Let's begin with the starting design, a 67-residue minibinder that rested two helices and some neighbouring loops against its target, glycine cleavage system protein H from Paraconexibacter. Every structure and outcome here was predicted rather than measured, and real binding may differ.

Target sequence: MRGTYIEVDGFTLDPGLLYDPQTHMWVEPRDGGIVRVGFDPLGRETSGDIVSLSFVPVGTVVDRGGSFGDVEAAKLVGPLLSPVAGTVRAHSADALADPGMVNHDPLGAWLVELEPDPGTPPADGLLTGDALPEWFSAEVARFRAKGMIAE

Starting binder sequence: GIGPIMEDDPNAEEKMSAYLDQRLEAGRKDPQLRQQAIKLLKRVKERPKYKNLRAKMESIIAQLEAI

A model of the two together, with the target as the first chain:
């Protein structure tokens, strides 16, 4: 969703998205009770350039913090951890074919769509709006102190 | 994302090792995940960052290829 973005310590955020402080994934609610997920700018920055992505099959049930796929990036290799509990309903063919989309525009490059579990509030534990500047600035400082941000 | 936790986590190697166990288990059960894991681990085992896990990755590749 291209909207009114904010800048926090050199990173661009969309305050209309939901952000998971544990996975550094964003969540975008869609029509029909579906959500899209993707990397927030720190999740992308700390991984380095994404080289390849793979996703679990459509229909796979994942827990919050469970894996919905794998990422190979310049700085790391590992699971793509879901910010919501739910069932995978779609893969982004564009992100699979061209991971460079994620590198260039992580907020615009969704990875999978999920149908959240019906008994779990999908926004539970996620941050949005006016909570973002203080939280994200603290996260930037934390990762910069660890040498994980190239600036 | 996974990068910050796995790279700078004091338990990063243990967590990577557990991730590799999960890829073996998933690959035993699902042919698509098996091929994804084989392709990924053949590249990843060559990375100097993961040198202490290379033998484990080679073992996983061999087990999955035998299926």
């Amino acid at each position: 969703m291209r909207g009114t973005y904010i800048e926090v310590d050199g990173f661009t955020l969309d305050p209309g998205l939901l952000y998971d402080p544990q996975t550094h994934m964003w969540v975008e609610p869609r029509d029909g009770g579906i959500v899209r997920v993707g990397f927030d700018p720190l999740g992308r920055e700390t991984s380095g350039d994404i080289v390849s992505l793979s996703f679990v099959p459509v229909g796979t049930v994942v827990d919050r913090g469970g894996s919905f796929g794998d990422v190979e990036a310049a700085k790391l290799v590992g699971p793509l951890l879901s910010p919501v509990a739910g069932t995978v309903r779609a893969h982004s063919a564009d992100a699979l074919a061209d991971p460079g989309m994620v590198n260039h525009d992580p907020l615009g490059a969704w990875l999978v769509e999920l149908e959240p579990d019906p008994g779990t509030p999908p926004a539970d534990g996620l941050l949005t709006g006016d909570a973002l500047p203080e939280w994200f600035s603290a996260e930037v400082a934390r990762f910069r102190a660890k040498g994980m941000i190239a600036e | 994302g996974i990068g910050p936790i796995m790279e700078d986590d004091p338990n990063a190697e243990e967590k990577m090792s557990a991730y590799l166990d999960q890829r073996l288990e998933a690959g035993r059960k699902d042919p698509q995940l098996r091929q994804q894991a084989i392709k990924l681990l053949k590249r990843v085992k060559e990375r100097p960052k993961y040198k202490n896990l290379r033998a484990k990755m080679e073992s996983i590749i061999a087990q999955l290829e035998a299926i």

From the binder's first helix, Met16, Tyr19 and Arg23 met a patch of target strand residues around Asp70 and Val77. Its second helix ran from target Pro57, past Ser54, to Glu72. The following loop hydrogen-bonded to the target's backbone, while the binder's N-terminus reached target Thr23 and Leu76. Each variant was built on the best design so far, the incumbent, and compared with it.

## Variant 1: positions 19 and 26

With p.Tyr19Phe + p.Ala26Ser, binding was predicted to be better, and this became the incumbent. In the first helix, Tyr19 had lain against target Asp70, Gly78 and Pro79, hydrogen-bonding to Asp70. Phenylalanine gave up that bond, kept the packing and added target Val77, while binder Arg23 gained a hydrogen bond to target Ser67. The ring probably mattered more than its hydroxyl, although position 26, without a steady contact, may have contributed.

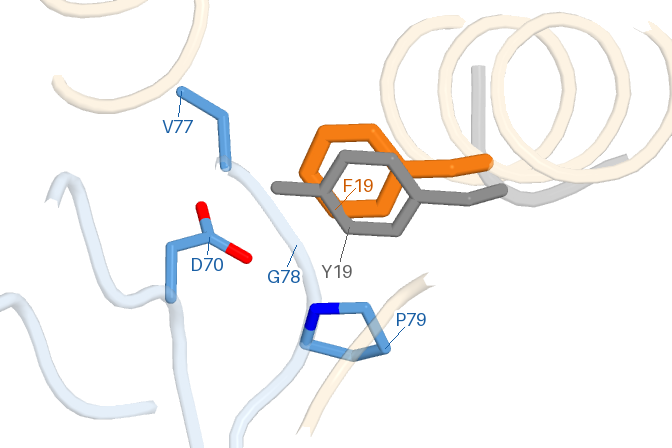
Here is p.Tyr19Phe, old side chain gray and new orange, with target Asp70, Val77, Gly78 and Pro79 in blue. Each close-up shows one of several predicted models, with close polar atoms joined by dashes; a bond that most other predictions lack is treated as absent in the text.

## Variant 2: positions 2, 19 and 47

The computed outcome of p.Ile2Thr + p.Phe19Pro + p.Arg47Thr was a large loss, and the binder could no longer be placed reliably. Ile2 had touched target Leu76, Phe19 had covered the strand patch, and Arg47 had formed a salt bridge with target Glu72. Proline, which removes the ring and disrupts helices, was a natural suspect, but the mutations were not separated.

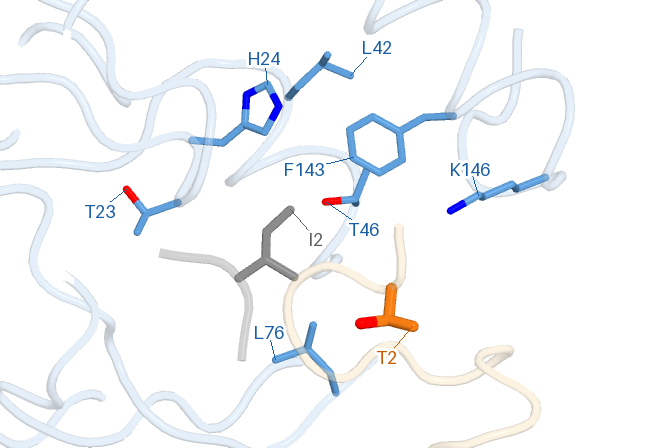
The p.Ile2Thr mutation is laid onto the earlier pose, near target Thr23, Leu76 and Phe143.

## Variant 3: position 19

Note that p.Phe19Asn was expected to weaken the complex greatly. Where the ring had met target Asp70 and Val77 through Pro79, there was now no dependable binding arrangement. A small polar amide presumably could not replace that broad, flat surface.

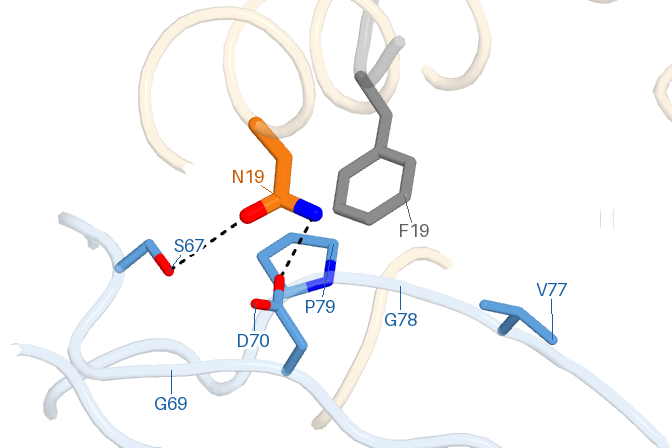
We see p.Phe19Asn beside target Asp70, Val77, Gly78 and Pro79.

## Variant 4: positions 8, 35 and 44

For p.Asp8Ser + p.Gln35Ala + p.Val44Ser, the prediction was a tighter binder, and all three were carried forward. In the N-terminal loop, Asp8 had only grazed target Lys146, whereas the smaller, neutral serine settled against Lys146 and Met148. In the second helix, position 35 made no lasting contact, and Ser44 largely let go of target Val77, which binder Arg47 picked up. Binder Arg43 lost its hydrogen bond to target Ser52. No single mutation could claim the gain.

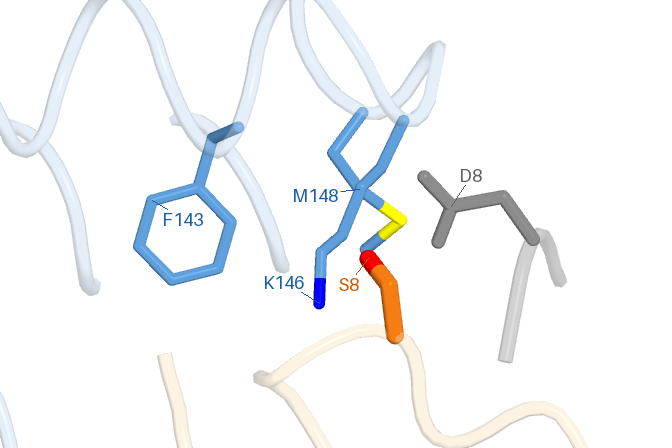
With the old binder laid onto the new pose, p.Asp8Ser appears beside target Phe143, Lys146 and Met148.

## Variant 5: positions 30 and 49

Taken together, p.Asp30Phe + p.Lys49Trp appeared to disfavor modelled binding strongly, leaving no trustworthy pose. Both sat in loops, where Asp30 had brushed target Pro57 and Lys49 had hydrogen-bonded to the backbone of target Lys75. Bulky aromatics may have suited these loops poorly, though either could have been responsible.

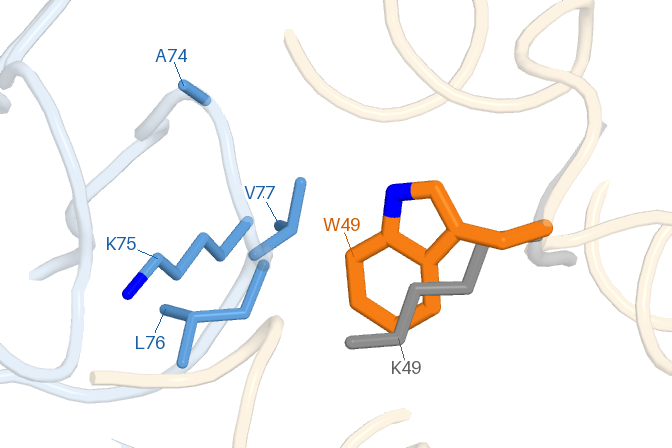
Here p.Lys49Trp is overlaid on the earlier pose, with target Ala74 through Val77.

## Variant 6: position 36

Once p.Gln36Ala was made, binding was predicted to be much poorer. From the second helix, glutamine had rested on target Ser54 and hydrogen-bonded to the backbone of Phe55. Alanine did neither, and binder Ile2 also lost target Leu76. The site seemed to need both glutamine's reach and its amide.

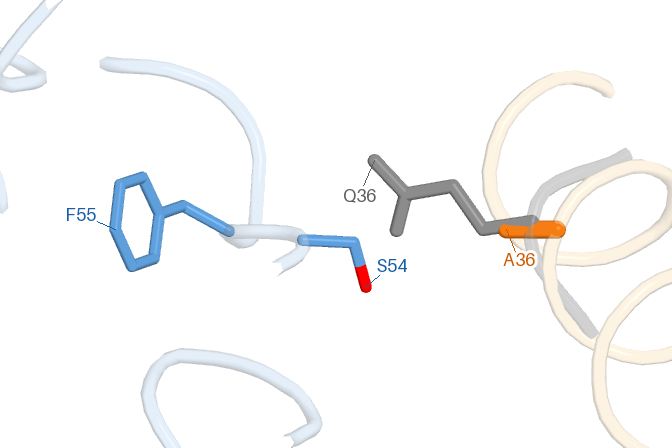
This view shows p.Gln36Ala with target Ser54 and Phe55.

## Variant 7: positions 43 and 47

The expected result of p.Arg43Phe + p.Arg47Val was a loss of binding. In the second helix, Phe43 spread over target Val51, Glu72, Ala73 and Val77, but surrendered arginine's salt bridge to Glu72. In the following loop, Val47 lost the hydrogen bond to target Ala73's backbone and the contact with Val77. Extra nonpolar packing apparently did not repay the lost polar interactions.

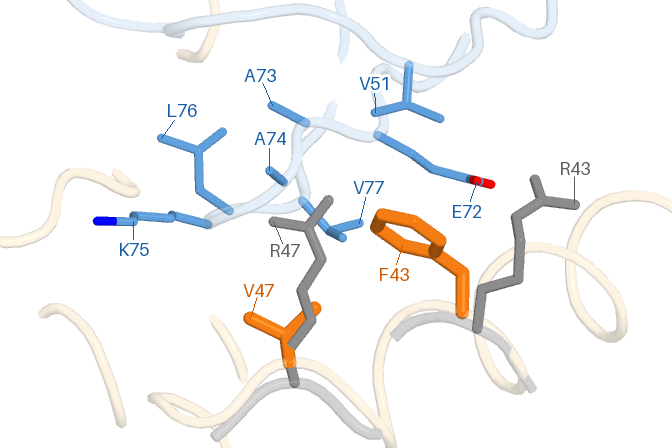
Both p.Arg43Phe and p.Arg47Val appear with target Val51 and Glu72 through Val77.

## Variant 8: position 31

Notice that p.Pro31Ala was expected to leave the complex about as strong as before. Neither residue engaged the target steadily from this spot in the second helix, which probably explains the indifference. The incumbent kept its proline.

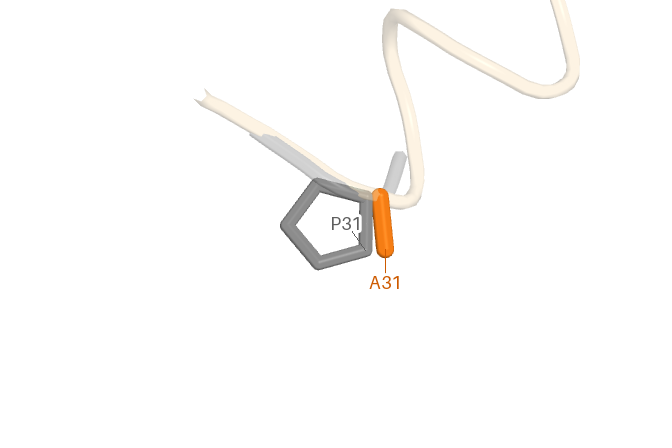
The p.Pro31Ala site has no target residue near enough to draw.

## Variant 9: positions 7, 30 and 40

For p.Glu7Arg + p.Asp30Glu + p.Leu40His, the prediction was a far looser binder, with no credible placement. Loop residues Glu7 and Asp30 had offered little or no contact, whereas Leu40 in the second helix had nestled against target Asp70, Glu72 and Val77. A polar ring may have fitted that space badly, though the charge reversal at position 7 could also have mattered.

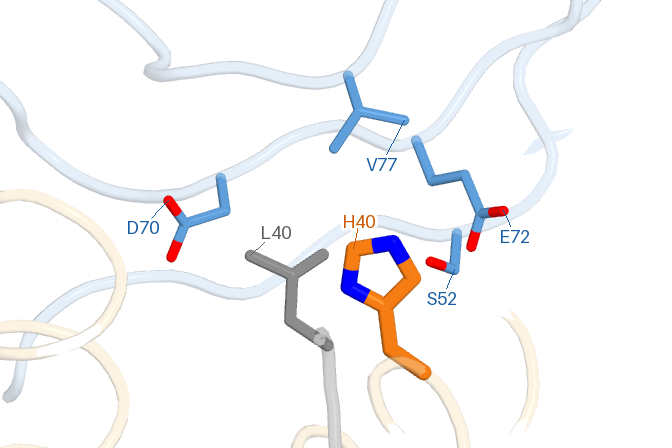
We see p.Leu40His among target Ser52, Asp70, Glu72 and Val77.

## Variant 10: position 57

On its own, p.Met57Ile appeared to favor binding in the prediction, and it joined the incumbent. This third-helix position had no steady target contact before or after, yet the pose shifted. Binder Pro4 replaced Ile2 against target Leu76, and binder Ile5 and Glu7 formed backbone-to-backbone hydrogen bonds with target Val77 and Lys75, as a neighbouring strand would. Binder Lys49 and Tyr50 lost their bonds to that same stretch. Perhaps the branched side chain altered the binder's internal packing, but its contacts did not explain the shift.

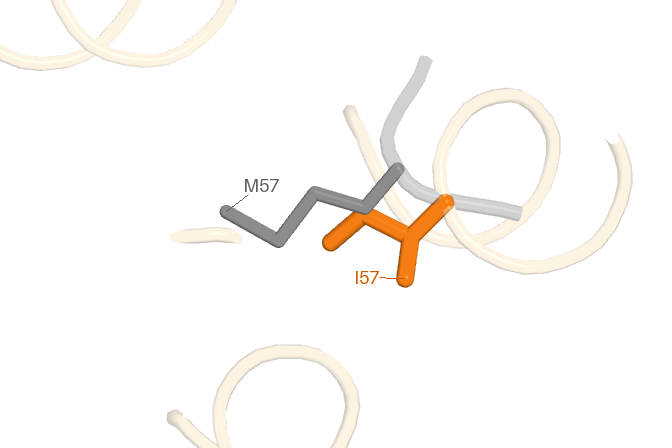
Here is p.Met57Ile, with no target residue within drawing range.

## Variant 11: positions 3, 5 and 43

With p.Gly3Ile + p.Ile5Leu + p.Arg43Tyr, binding was expected to be far poorer. Ile3 reached target His24, Phe143 and Met148, but the N-terminal loop lost its backbone bonds to target Val77 and Lys75. Tyr43 hydrogen-bonded to target Ala73's backbone while giving up the Glu72 salt bridge and the Ser52 hydrogen bond. The rearranged loop, the missing charge or both may have been the cost.

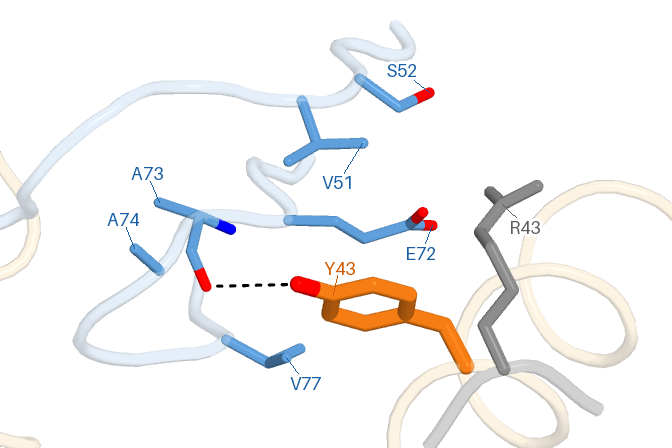
This view places p.Arg43Tyr beside target Ser52, Glu72, Ala73 and Val77.

## Variant 12: position 33

The modelled outcome of p.Leu33Ala was a large loss. Leucine had leaned from the second helix onto Val56 and Pro57 in a target loop, and alanine fell short of them. Binder Arg23 also lost its bond to target Ser67, and a salt bridge gained between binder Arg47 and target Glu72 did not compensate. That nonpolar patch seemed to require a substantial hydrophobic partner.

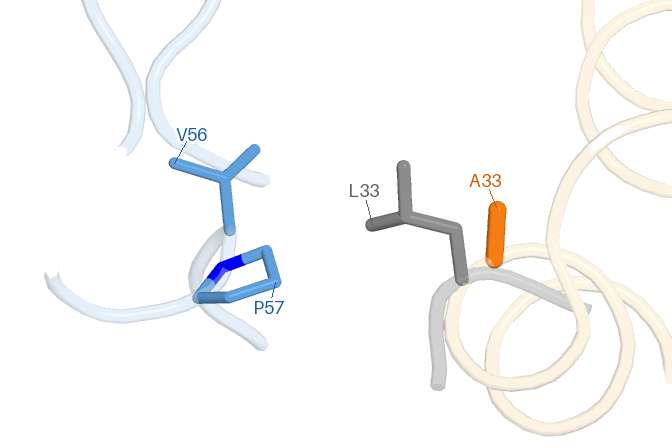
Here p.Leu33Ala faces target Val56 and Pro57.

## Variant 13: position 19

Note that p.Phe19His was predicted to weaken the complex severely. Phenylalanine had covered target Asp70, Gly78 and Pro79, but with histidine no reliable pose emerged. Since tyrosine had also packed here, the likely preference was for a six-membered carbon ring over a smaller, more polar one.

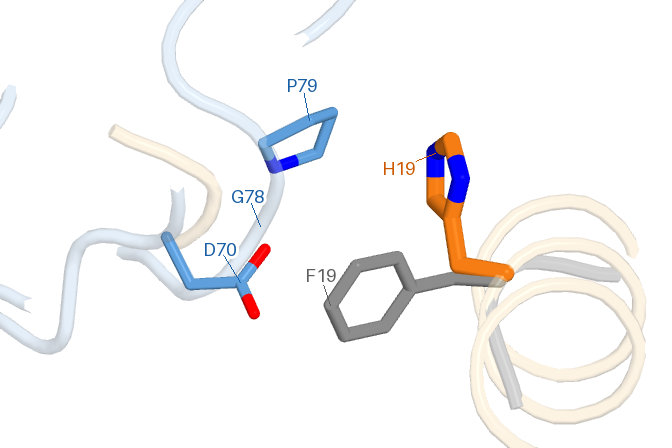
The p.Phe19His mutation is superimposed on the earlier pose, with target Asp70, Gly78 and Pro79.

## Variant 14: positions 7, 36 and 40

For p.Glu7Asp + p.Gln36Ala + p.Leu40Val, the computed binder was much looser than the incumbent. Asp7 preserved the backbone bond to target Lys75. However, Ala36 only skimmed target Ser54 and Phe55, without the hydrogen bond, and the shorter Val40 kept target Asp70 but lost Glu72. Having been damaging alone, p.Gln36Ala plausibly explained much of this.

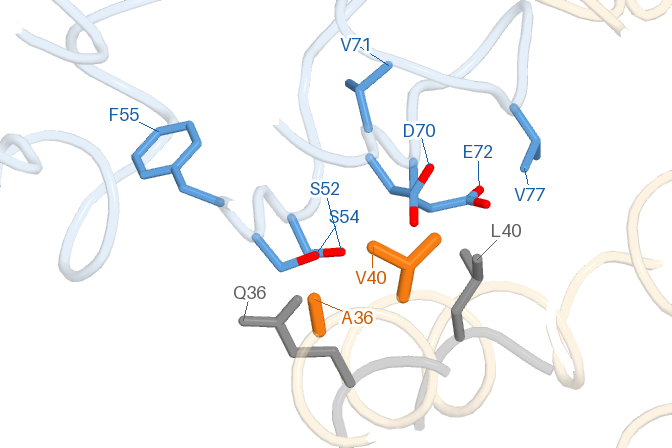
We see p.Leu40Val and p.Gln36Ala with target Ser54, Phe55, Asp70 and Glu72.

## Variant 15: positions 6, 35 and 44

Taken as a set, p.Met6Gln + p.Ala35Glu + p.Ser44Val appeared to favor predicted binding, giving a new incumbent. Gln6 retained methionine's packing against target Leu76 and Met148 and added a hydrogen bond to the backbone of Thr46, as suits a similarly long side chain with a polar tip. The restored Val44 regained target Val77, while Glu35 found no steady partner. Binder Arg47 gained a salt bridge with target Glu72 and a bond to Ala74's backbone. The individual contributions remained unresolved.

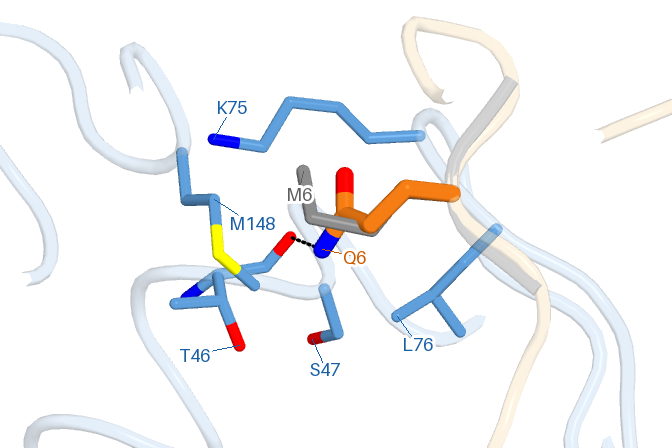
Here p.Met6Gln sits among target Thr46, Leu76 and Met148.

## Variant 16: positions 19, 33 and 36

When p.Phe19Met + p.Leu33Asn + p.Gln36Glu were made, binding was predicted to be far poorer, so the incumbent stood. Methionine still covered target Asp70, Gly78 and Pro79, but Asn33 and Glu36 lost the contacts along target Ser54 through Pro57. The pose shifted, breaking the bonds from binder Ile5 and Gln6. Asparagine is polar, and glutamate cannot donate a hydrogen bond as glutamine can, so those two were plausible culprits.

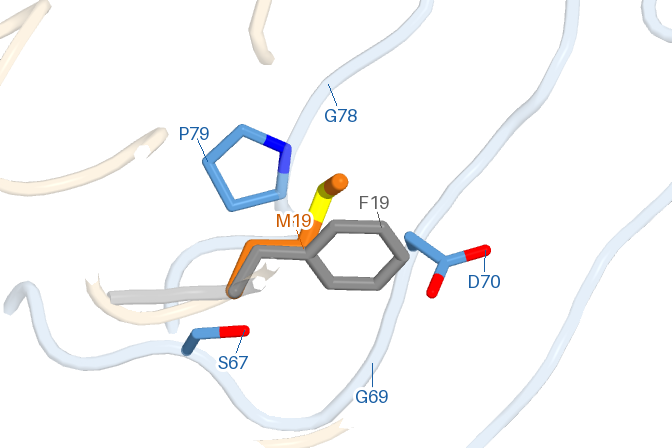
With the old binder laid onto the new pose, p.Phe19Met appears near target Asp70, Gly78 and Pro79.

## The design and its target

The best design overall was variant 15, predicted to bind far better than the start. It carried p.Met6Gln + p.Asp8Ser + p.Tyr19Phe + p.Ala26Ser + p.Gln35Glu + p.Met57Ile.

Final binder sequence: GIGPIQESDPNAEEKMSAFLDQRLESGRKDPQLREQAIKLLKRVKERPKYKNLRAKIESIIAQLEAI

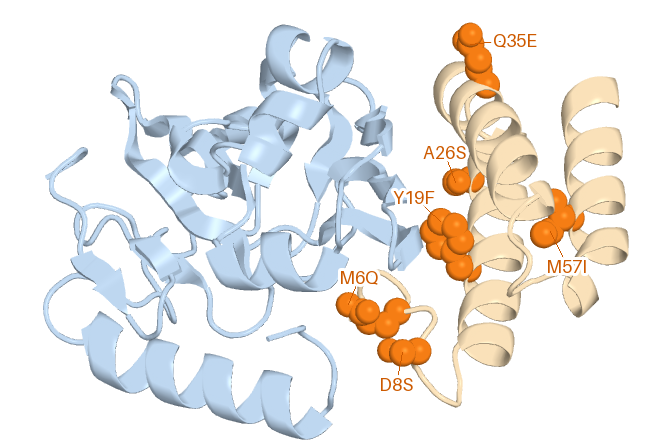
The whole final complex shows the target in pale blue and the binder in pale orange, with side chains that differ from the start as orange spheres.

So what did this target want? Most clearly, the predictions favored phenylalanine at binder position 19 over target Gly78 and Pro79, a sizeable hydrophobe at 33 against Val56 and Pro57, and glutamine at 36 reaching Phe55's backbone. They also favored isoleucine at 57, away from the interface, accompanied by an N-terminal loop paired with the backbone of target Lys75 and Val77.

Less certainly, because the mutations came in groups, they favored arginines at binder positions 43 and 47 near target Glu72, leucine at 40 and valine at 44 around Val77, and glutamine at 6. Binder Arg23 paired with target Asp70 but was never varied. Above all, the predictions argued against smaller polar residues at 19, trimming 33 or 36 to alanine, and trading salt bridges and backbone hydrogen bonds for bulk.